# Nanobody designs against a Parcubacteria group acylphosphatase

Target acylphosphatase sequence: MKNIVRIRIRITGRVQGVGFRYFVRDAARKYYIKGLVKNNSDGSLEIDAESTRTNILSFIEEIKRGPAFSKVDQCETAVQEKTKGYSAFRVE

Starting nanobody, numbered sequentially along the chain: QVQLQESGGGLVQAGGSLRLSCVASGRITSDYDYVWFRQAPGKERKFVAAILDGETFYAESVKGRFTISRDNAKNTVHLQMNSLKPEDTAVYYCHSGSEDDDDDYWGKGTQVTVSS

Computed backbone of the complex, before any changes:
């Protein structure tokens, strides 16, 4: 059984209204990520992601690039002590 | 199978520096990841910094002040803490795991106290 990392990610910049949540969902499918993505009221994007270390790293590199017409100013990350055991990746 | 031991904590004045070390021993390989967490009294344990497969990550509150590094030859991870603030006061814990090991490991923690 592989060690699962849970990481919370907050993305700032021009990241709402540009299809970013669906870009994240597609990347999550590609890299076998479970969790969720949502828009925050302050204009940022919030992601809670669980997968193996390798998949998480690849996922983070892709979401830092973002979809067309986005601009990622900051990508804040916080490794979590405990997993939540997500069974799917959801757009909220 | 893996034991982690933190050291380097202590009492320091605000603006000062400390260097924490986490020495790993036992059945350990270069592919182990390291995460520093800290816990202030009455608070939840919170992420500080990590090395995952050679990539470094920092909590926003410590970015630019703290630096995580690894010495694979000595199975040691360091946390260089500069420009310390009273809010950095906490017990700092080292955590490690790898994709090849089903278990993860915690150190006992080392106290850092920053006085104003």
């Amino acid at each position: 059984m592989k060690n699962i990392v849970r990481i919370r990610i907050r993305i700032t910049g021009r990241v709402q209204g540009v299809g970013f949540r669906y870009f994240v969902r597609d990347a999550a499918r590609k890299y076998y990520i479970k969790g969720l993505v949502k828009n925050n009221s302050d204009g940022s994007l919030e992601i809670d992601a669980e997968s193996t270390r390798t998949n998480i790293l690849s996922f983070i590199e892709e979401i830092k690039r973002g979809p067309a017409f986005s601009k990622v100013d900051q990508c804040e990350t916080a490794v979590q002590e405990k997993t939540k055991g997500y069974s799917a990746f959801r757009v909220e | 199978q893996v034991q982690l031991q933190e050291s380097g904590g202590g009492l320091v004045q605000a603006g000062g520096s400390l260097r924490l070390s986490c020495v790993a021993s036992g059945r350990i390989t270069s592919d182990y990841d390291y995460v520093w967490f800290r816990q202030a009294p009455g608070k939840e344990r919170k992420f500080v910094a990590a090395i995952l497969d050679g990539e470094t990550f920092y909590a926003e509150s410590v970015k630019g002040r703290f630096t995580i590094s690894r010495d694979n030859a000595k199975n040691t991870v360091h946390l260089q803490m500069n420009s310390l603030k009273p809010e950095d006061t906490a017990v700092y814990y080292c955590h490690s795991g790898s994709e090849d090991d089903d278990d993860d490991y915690w150190g006992k923690g080392t106290q850092v106290t920053v006085s104003s």

All structures are computed rather than measured, as is every judgment of whether a change strengthens, weakens or preserves binding.

## D31Y

Binder Asp31, in CDR1, hydrogen-bonds through its backbone to target Arg53. When it becomes tyrosine, predicted binding gets worse. The variant cannot be placed reliably on the target, so the cause is uncertain, though an acid may suit the nearby arginine better than a bulky ring does. The starting design remains the parent.

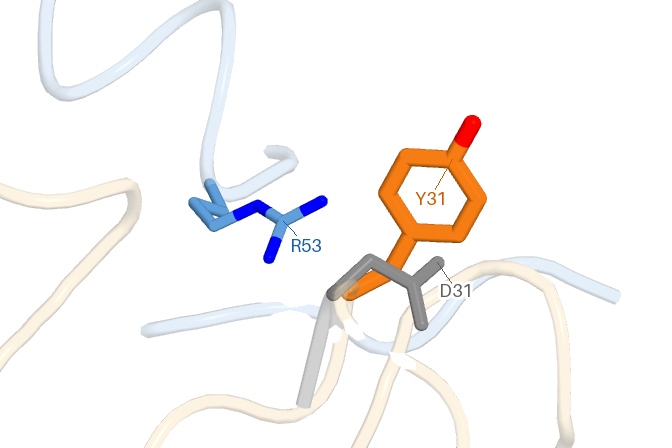
D31Y overlaid on the parent's pose near target Arg53, with the old side chain gray, the new one orange and target residues blue. These views use one predicted model apiece and draw its polar contacts as dashes; some don't hold up in repeat predictions, and the text doesn't count them.

## D53L + D104Q

Binder Asp53, in CDR2, lies against Arg53 and Leu57 of a target helix, while Asp104, in CDR3, has no lasting contact. With D53L + D104Q, the predicted affinity rises, and this design becomes the parent.

Binder Leu53 keeps both neighbors and adds target Thr54, whereas Gln104 stays unengaged. Binder Asp101 gains a backbone hydrogen bond to target Asn3, although Asp31, Leu52 and Asp102 lose contacts. Leucine plausibly suits the nonpolar parts of the helix, but neither change is tested alone.

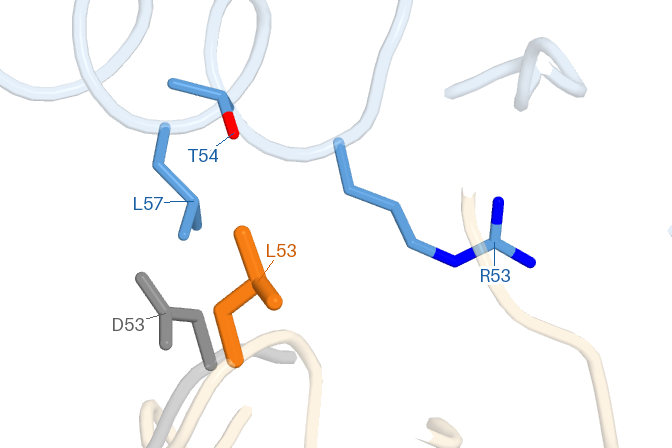
D53L with target Arg53, Thr54 and Leu57.

## E99D

Binder Glu99, in CDR3, forms a salt bridge with target Lys2 and hydrogen bonds with Asn3, Thr54 and the backbone of Arg53. Shortening it to aspartate tightens the modelled grip, and E99D is carried forward.

The salt bridge moves to target Arg53, and Asp99 also meets Thr52. Binder Asp102 now touches target Lys2 and hydrogen-bonds to Asn3, while Ser98 and Asp101 lose their bonds to Asn3. The gain may come from this rearrangement of the loop more than from side-chain length itself.

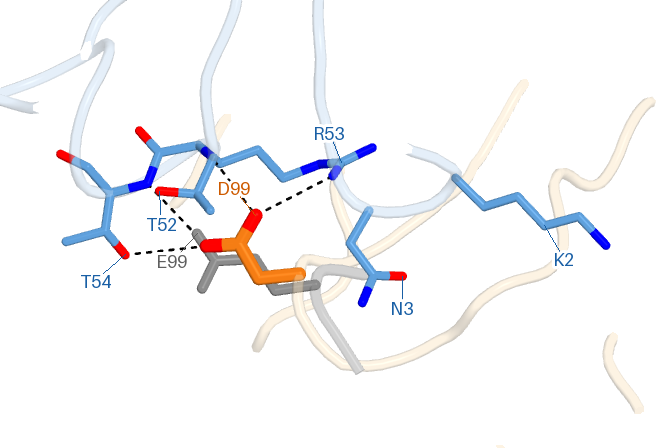
E99D with target Lys2, Asn3, Thr52, Arg53 and Thr54.

## G97W

Binder Gly97, in CDR3, only grazes target Arg53. The computed effect of G97W is to reduce binding, and the parent is retained.

Tryptophan reaches target Asn3 and Val5, and binder Asp31 and Ser98 regain backbone hydrogen bonds. However, binder Val35 leaves target Val79, and Asp99 loses Thr52 and its bond to the Arg53 backbone. The large ring appears to displace more useful contacts than it supplies.

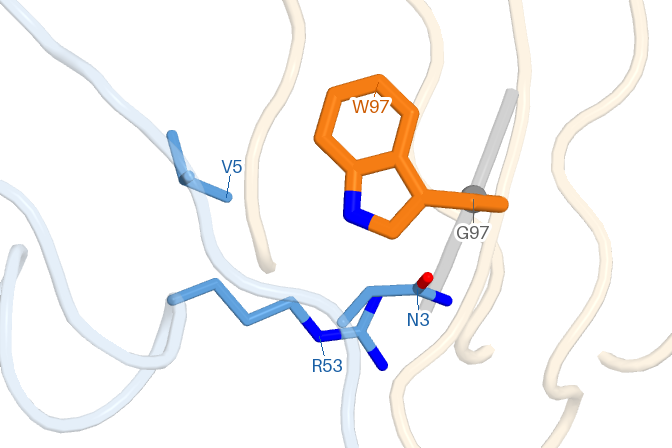
G97W with target Asn3, Val5 and Arg53.

## S98D + D102S

In CDR3, binder Ser98 makes a backbone hydrogen bond to target Arg53, and Asp102 touches Lys2 and hydrogen-bonds to Asn3. There is reason to expect that S98D + D102S makes binding much weaker. No dependable complex emerges, and the pair is dropped. Relocating the acid may disturb the loop's fit, but the two effects cannot be separated.

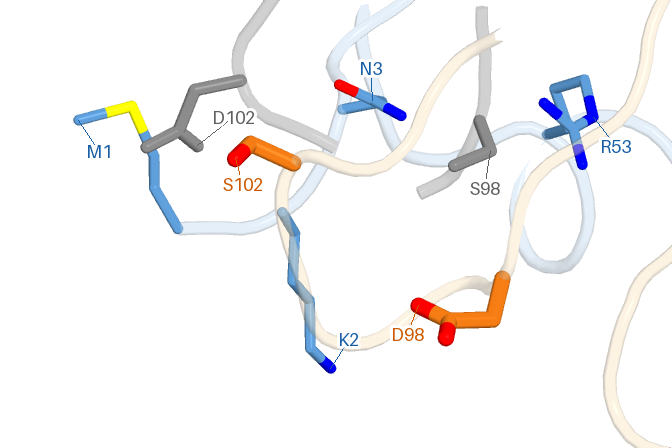
S98D + D102S with target Met1, Lys2, Asn3 and Arg53.

## D33P + D102Y

Binder Asp33, in CDR1, rests against target Arg53 and forms a salt bridge with it, while Asp102 engages Lys2 and Asn3. Given D33P + D102Y, the binder is predicted to bind far worse, so neither change is kept. Its position on the target becomes uncertain. Both changes remove an acid beside a basic target residue, and proline may also distort CDR1.

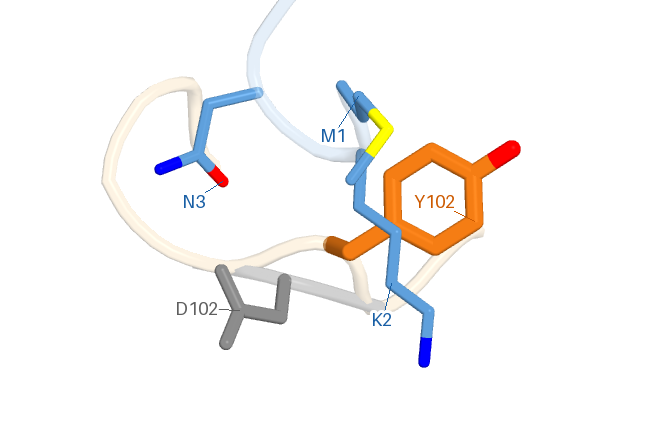
D102Y overlaid on the parent's pose, with target Met1, Lys2 and Asn3.

## D102P + Q104E

Binder Asp102 contacts target Lys2 and Asn3, and Gln104 lightly brushes Arg53. For D102P + Q104E, predicted binding gets much worse, and the parent stands. The model finds no convincing placement. Every design that replaces Asp102 fares badly, suggesting that it matters in this parent, although each also carries a second change.

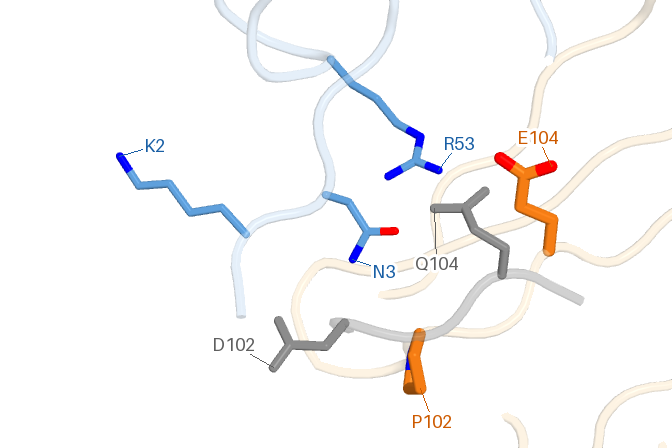
D102P + Q104E with target Lys2, Asn3 and Arg53.

## D101P

Binder Asp101, in CDR3, makes only marginal contact with target Asn3. With D101P, the computed affinity rises, giving a new parent.

Proline lies against target Met1, Lys2 and Asn3, and binder Asp99 gains contact with Lys2 and a backbone-to-backbone hydrogen bond with Asn3. The rigid ring may hold CDR3 in a shape that fits the target's N-terminus. This seemingly outweighs losses in CDR2, where Leu53, Glu55 and Phe57 lose target Thr54, Leu57 and Ile60, respectively.

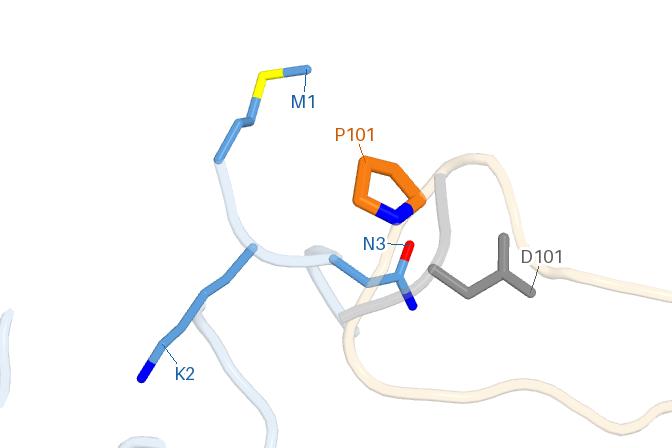
D101P with target Met1, Lys2 and Asn3, the old binder overlaid on the new pose.

## D33V + F57M

Binder Asp33 pairs with target Arg53, and binder Phe57, in CDR2, covers target Leu57 and Thr77. Introducing D33V + F57M greatly loosens the predicted grip, and the pair is discarded.

The nanobody adopts a different pose, with Val33 against target Phe69 and Met57 against Ala68 and Phe69. Losing the salt bridge could unseat it, though the missing aromatic ring may contribute.

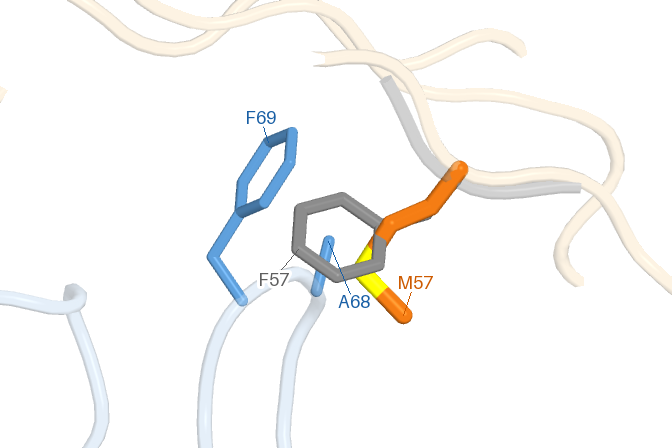
F57M with target Ala68 and Phe69, the old binder overlaid on the new pose.

## L52I

Binder Leu52, in CDR2, sits at the fringe of target Ile7, Leu57 and Val79. What L52I does in the model is reduce binding, so leucine stays. Isoleucine instead leans on target Arg53. Branching closer to the backbone may fit less well here, but the contacts give no clear explanation.

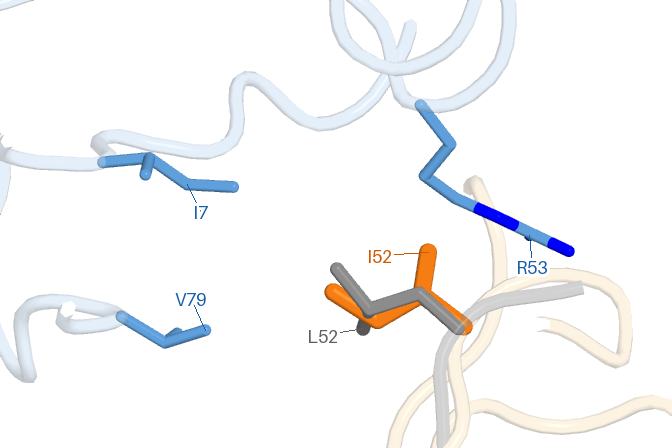
L52I with target Ile7, Arg53 and Val79.

## L53W

Binder Leu53 rests on target Arg53 and Leu57. L53W is expected to make binding much weaker and is not adopted. No reliable binding mode is found. Tryptophan is probably too large for a spot on the helix that accommodates aspartate or leucine.

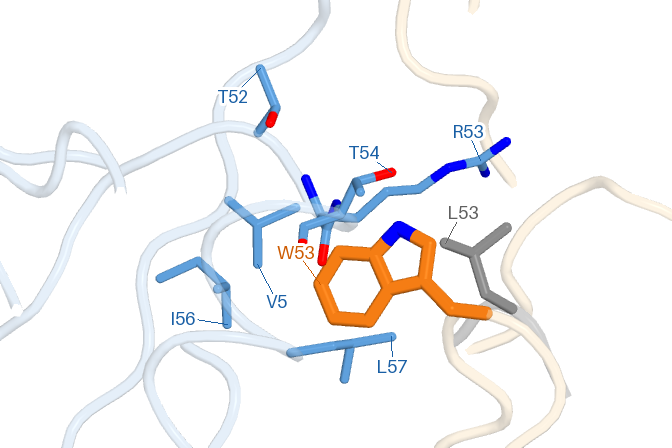
L53W overlaid on the parent's pose, with target Val5, Thr52, Arg53, Thr54, Ile56 and Leu57.

## D99E

Binder Asp99 now touches target Lys2 and shares a backbone hydrogen bond with Asn3. If glutamate is restored, the binder will likely bind about as well as before, according to the model, and the parent keeps aspartate.

Glu99 preserves the Asn3 bond and trades the Lys2 contact for a salt bridge with Arg53. With Pro101 present either acid seems to serve, so aspartate's earlier advantage appears to depend on the surrounding loop.

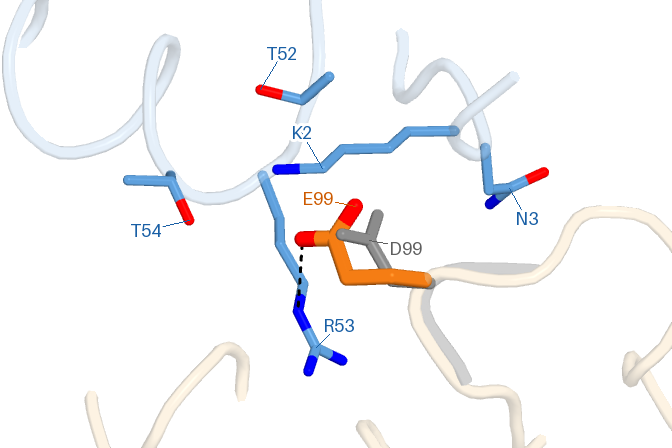
D99E with target Lys2, Asn3, Thr52, Arg53 and Thr54.

## A50L

Binder Ala50, in CDR2, just reaches Val79 on a target strand. When it becomes leucine, predicted binding gets far worse, and alanine is retained. The complex is no longer well defined. A light contact need not imply spare room, and leucine may crowd the target or neighboring binder residues.

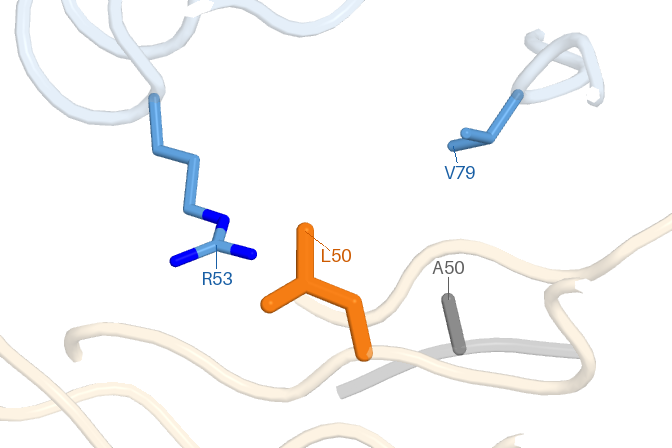
A50L with target Arg53 and Val79.

## D33F

Binder Asp33 holds its salt bridge with target Arg53. With D33F alone, the predicted affinity falls sharply, and the parent is unchanged.

The nanobody shifts to another pose, placing Phe33 against target Val18, Gly19 and Phe69. Together with the proline and valine designs, this suggests that the acid helps anchor the binder at Arg53.

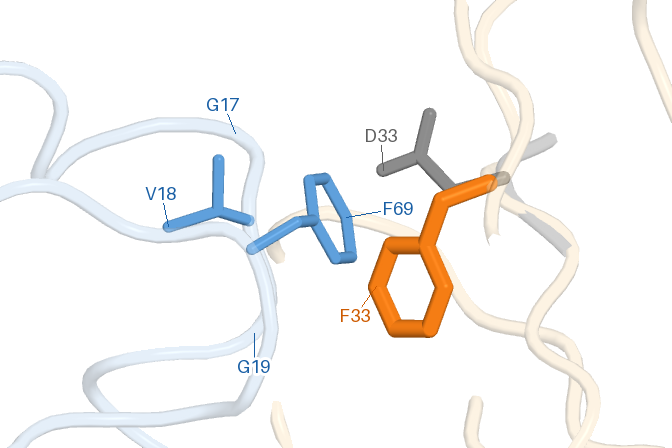
D33F with target Gly17, Val18, Gly19 and Phe69, the old binder overlaid on the new pose.

## D100Y

Binder Asp100, in CDR3, has only a glancing contact with target Asn3. Changing it to tyrosine tightens the computed grip, and this design becomes the parent.

Tyr100 merely skims target Met1 and Asn3, while binder Leu53 recovers its contact with Thr54. These small differences do not clearly explain the gain. Removing a charge from a very acidic loop may help indirectly.

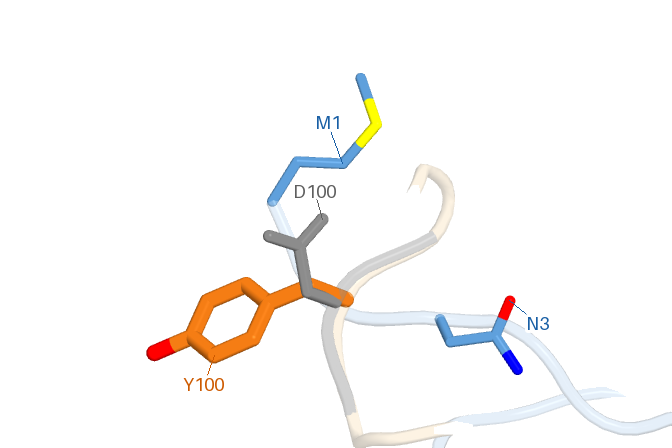
D100Y with target Met1 and Asn3.

## F57W + S98R

Binder Phe57 lies against target Leu57, and Ser98 sits at the edge of Asn3 and Arg53. The predicted effect of F57W + S98R is to reduce binding greatly, so both are set aside. The variant has no trustworthy placement. Arginine could repel target Arg53 and tryptophan could crowd the helix, but neither effect is isolated.

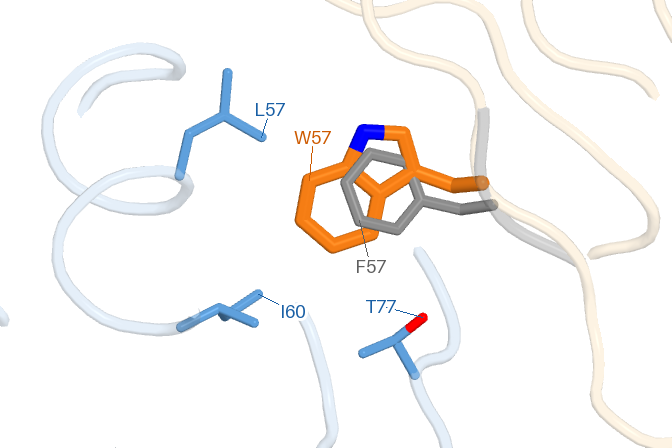
F57W with target Leu57, Ile60 and Thr77.

## L52N + Y100W

Binder Leu52 lightly touches target Leu57 and Val79, as Tyr100 does Met1 and Asn3. There is reason to expect much weaker binding from L52N + Y100W, and the parent stays. The model cannot settle on a complex. Polar asparagine may be ill suited to its hydrophobic neighbors, though the larger ring at position 100 could also be responsible.

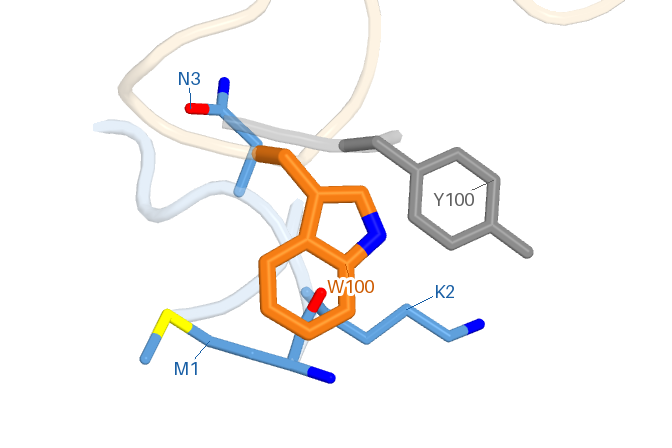
Y100W overlaid on the parent's pose, with target Met1, Lys2 and Asn3.

## G97N + P101G

Binder Gly97 grazes target Arg53, and Pro101 sits against Lys2 and Asn3. Given G97N + P101G, the binder is predicted to bind far worse, and the pair is not kept.

Both new residues make only faint contacts. Binder Ser98 gains a backbone hydrogen bond to target Asn3, but Asp31 loses its bond to Arg53, Arg45 its close fit with Glu81, and Asp99 its contact with Lys2. CDR3 may lose its shape through added flexibility at 101, added bulk at 97, or both.

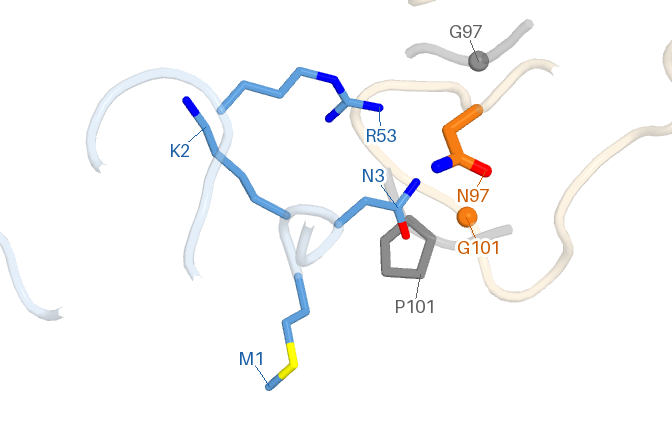
G97N + P101G with target Met1, Lys2, Asn3 and Arg53.

## S98T

Binder Ser98 makes slight contact with target Asn3 and Arg53. When it comes to S98T, predicted binding gets much worse, so serine remains. Threonine has the same light contacts, which leaves the loss unexplained. The loop may have little tolerance for anything larger than serine.

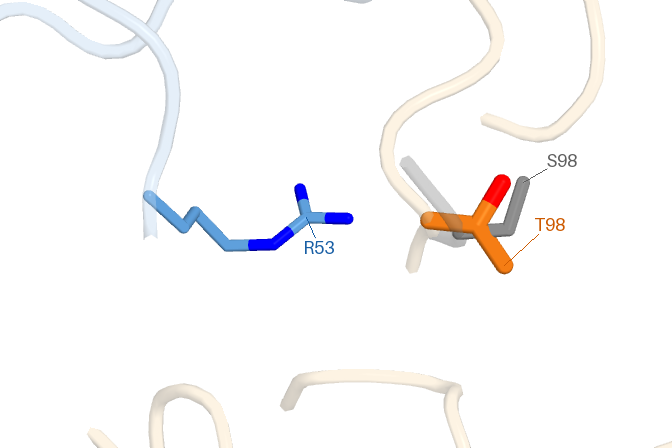
S98T with target Arg53.

## The final design and what the target favors

The best design carries D53L + E99D + D100Y + D101P + D104Q. It is predicted to bind far better than the starting nanobody, with a confidently modelled interface.

Final sequence: QVQLQESGGGLVQAGGSLRLSCVASGRITSDYDYVWFRQAPGKERKFVAAILLGETFYAESVKGRFTISRDNAKNTVHLQMNSLKPEDTAVYYCHSGSDYPDDQYWGKGTQVTVSS

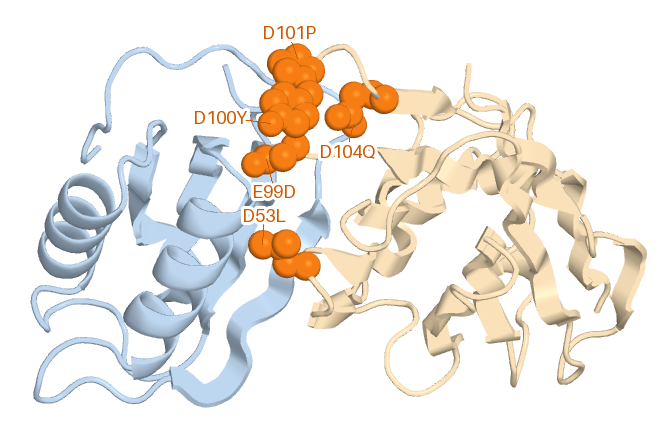
The final complex, with the target pale blue, the binder pale orange and side chains that differ from the start as orange spheres.

The predictions favor acids around target Arg53, which forms salt bridges with binder Asp31, Asp33 and Asp99. Position 33 appears especially sensitive, whereas position 99 accepts either acid in the later loop. Along the same helix, binder Leu53, Glu55 and Phe57 cover target Leu57, with a medium-sized hydrophobic side chain preferred at 53.

At the target's N-terminus, the predictions favor Pro101 against Lys2 and Asn3, alongside Asp99, which bridges to Lys2 and bonds to the Asn3 backbone. Tyr100 helps despite little direct contact.

The remaining contacts come from positions that were never varied. Binder Val35 and Phe47 supply hydrophobic surface to the target strand around Val79, while Phe37, Trp106 and a salt bridge from Arg45 engage target Glu81. Binder Glu60 remains close to the like-charged target Glu76.

The predictions disfavor enlarging binder Ala50, Gly97 or Ser98, placing aromatic rings at 31, 33 or 53, and replacing Leu52, even with isoleucine. They also caution against losing Phe57 or Asp102, although that evidence comes only from paired changes.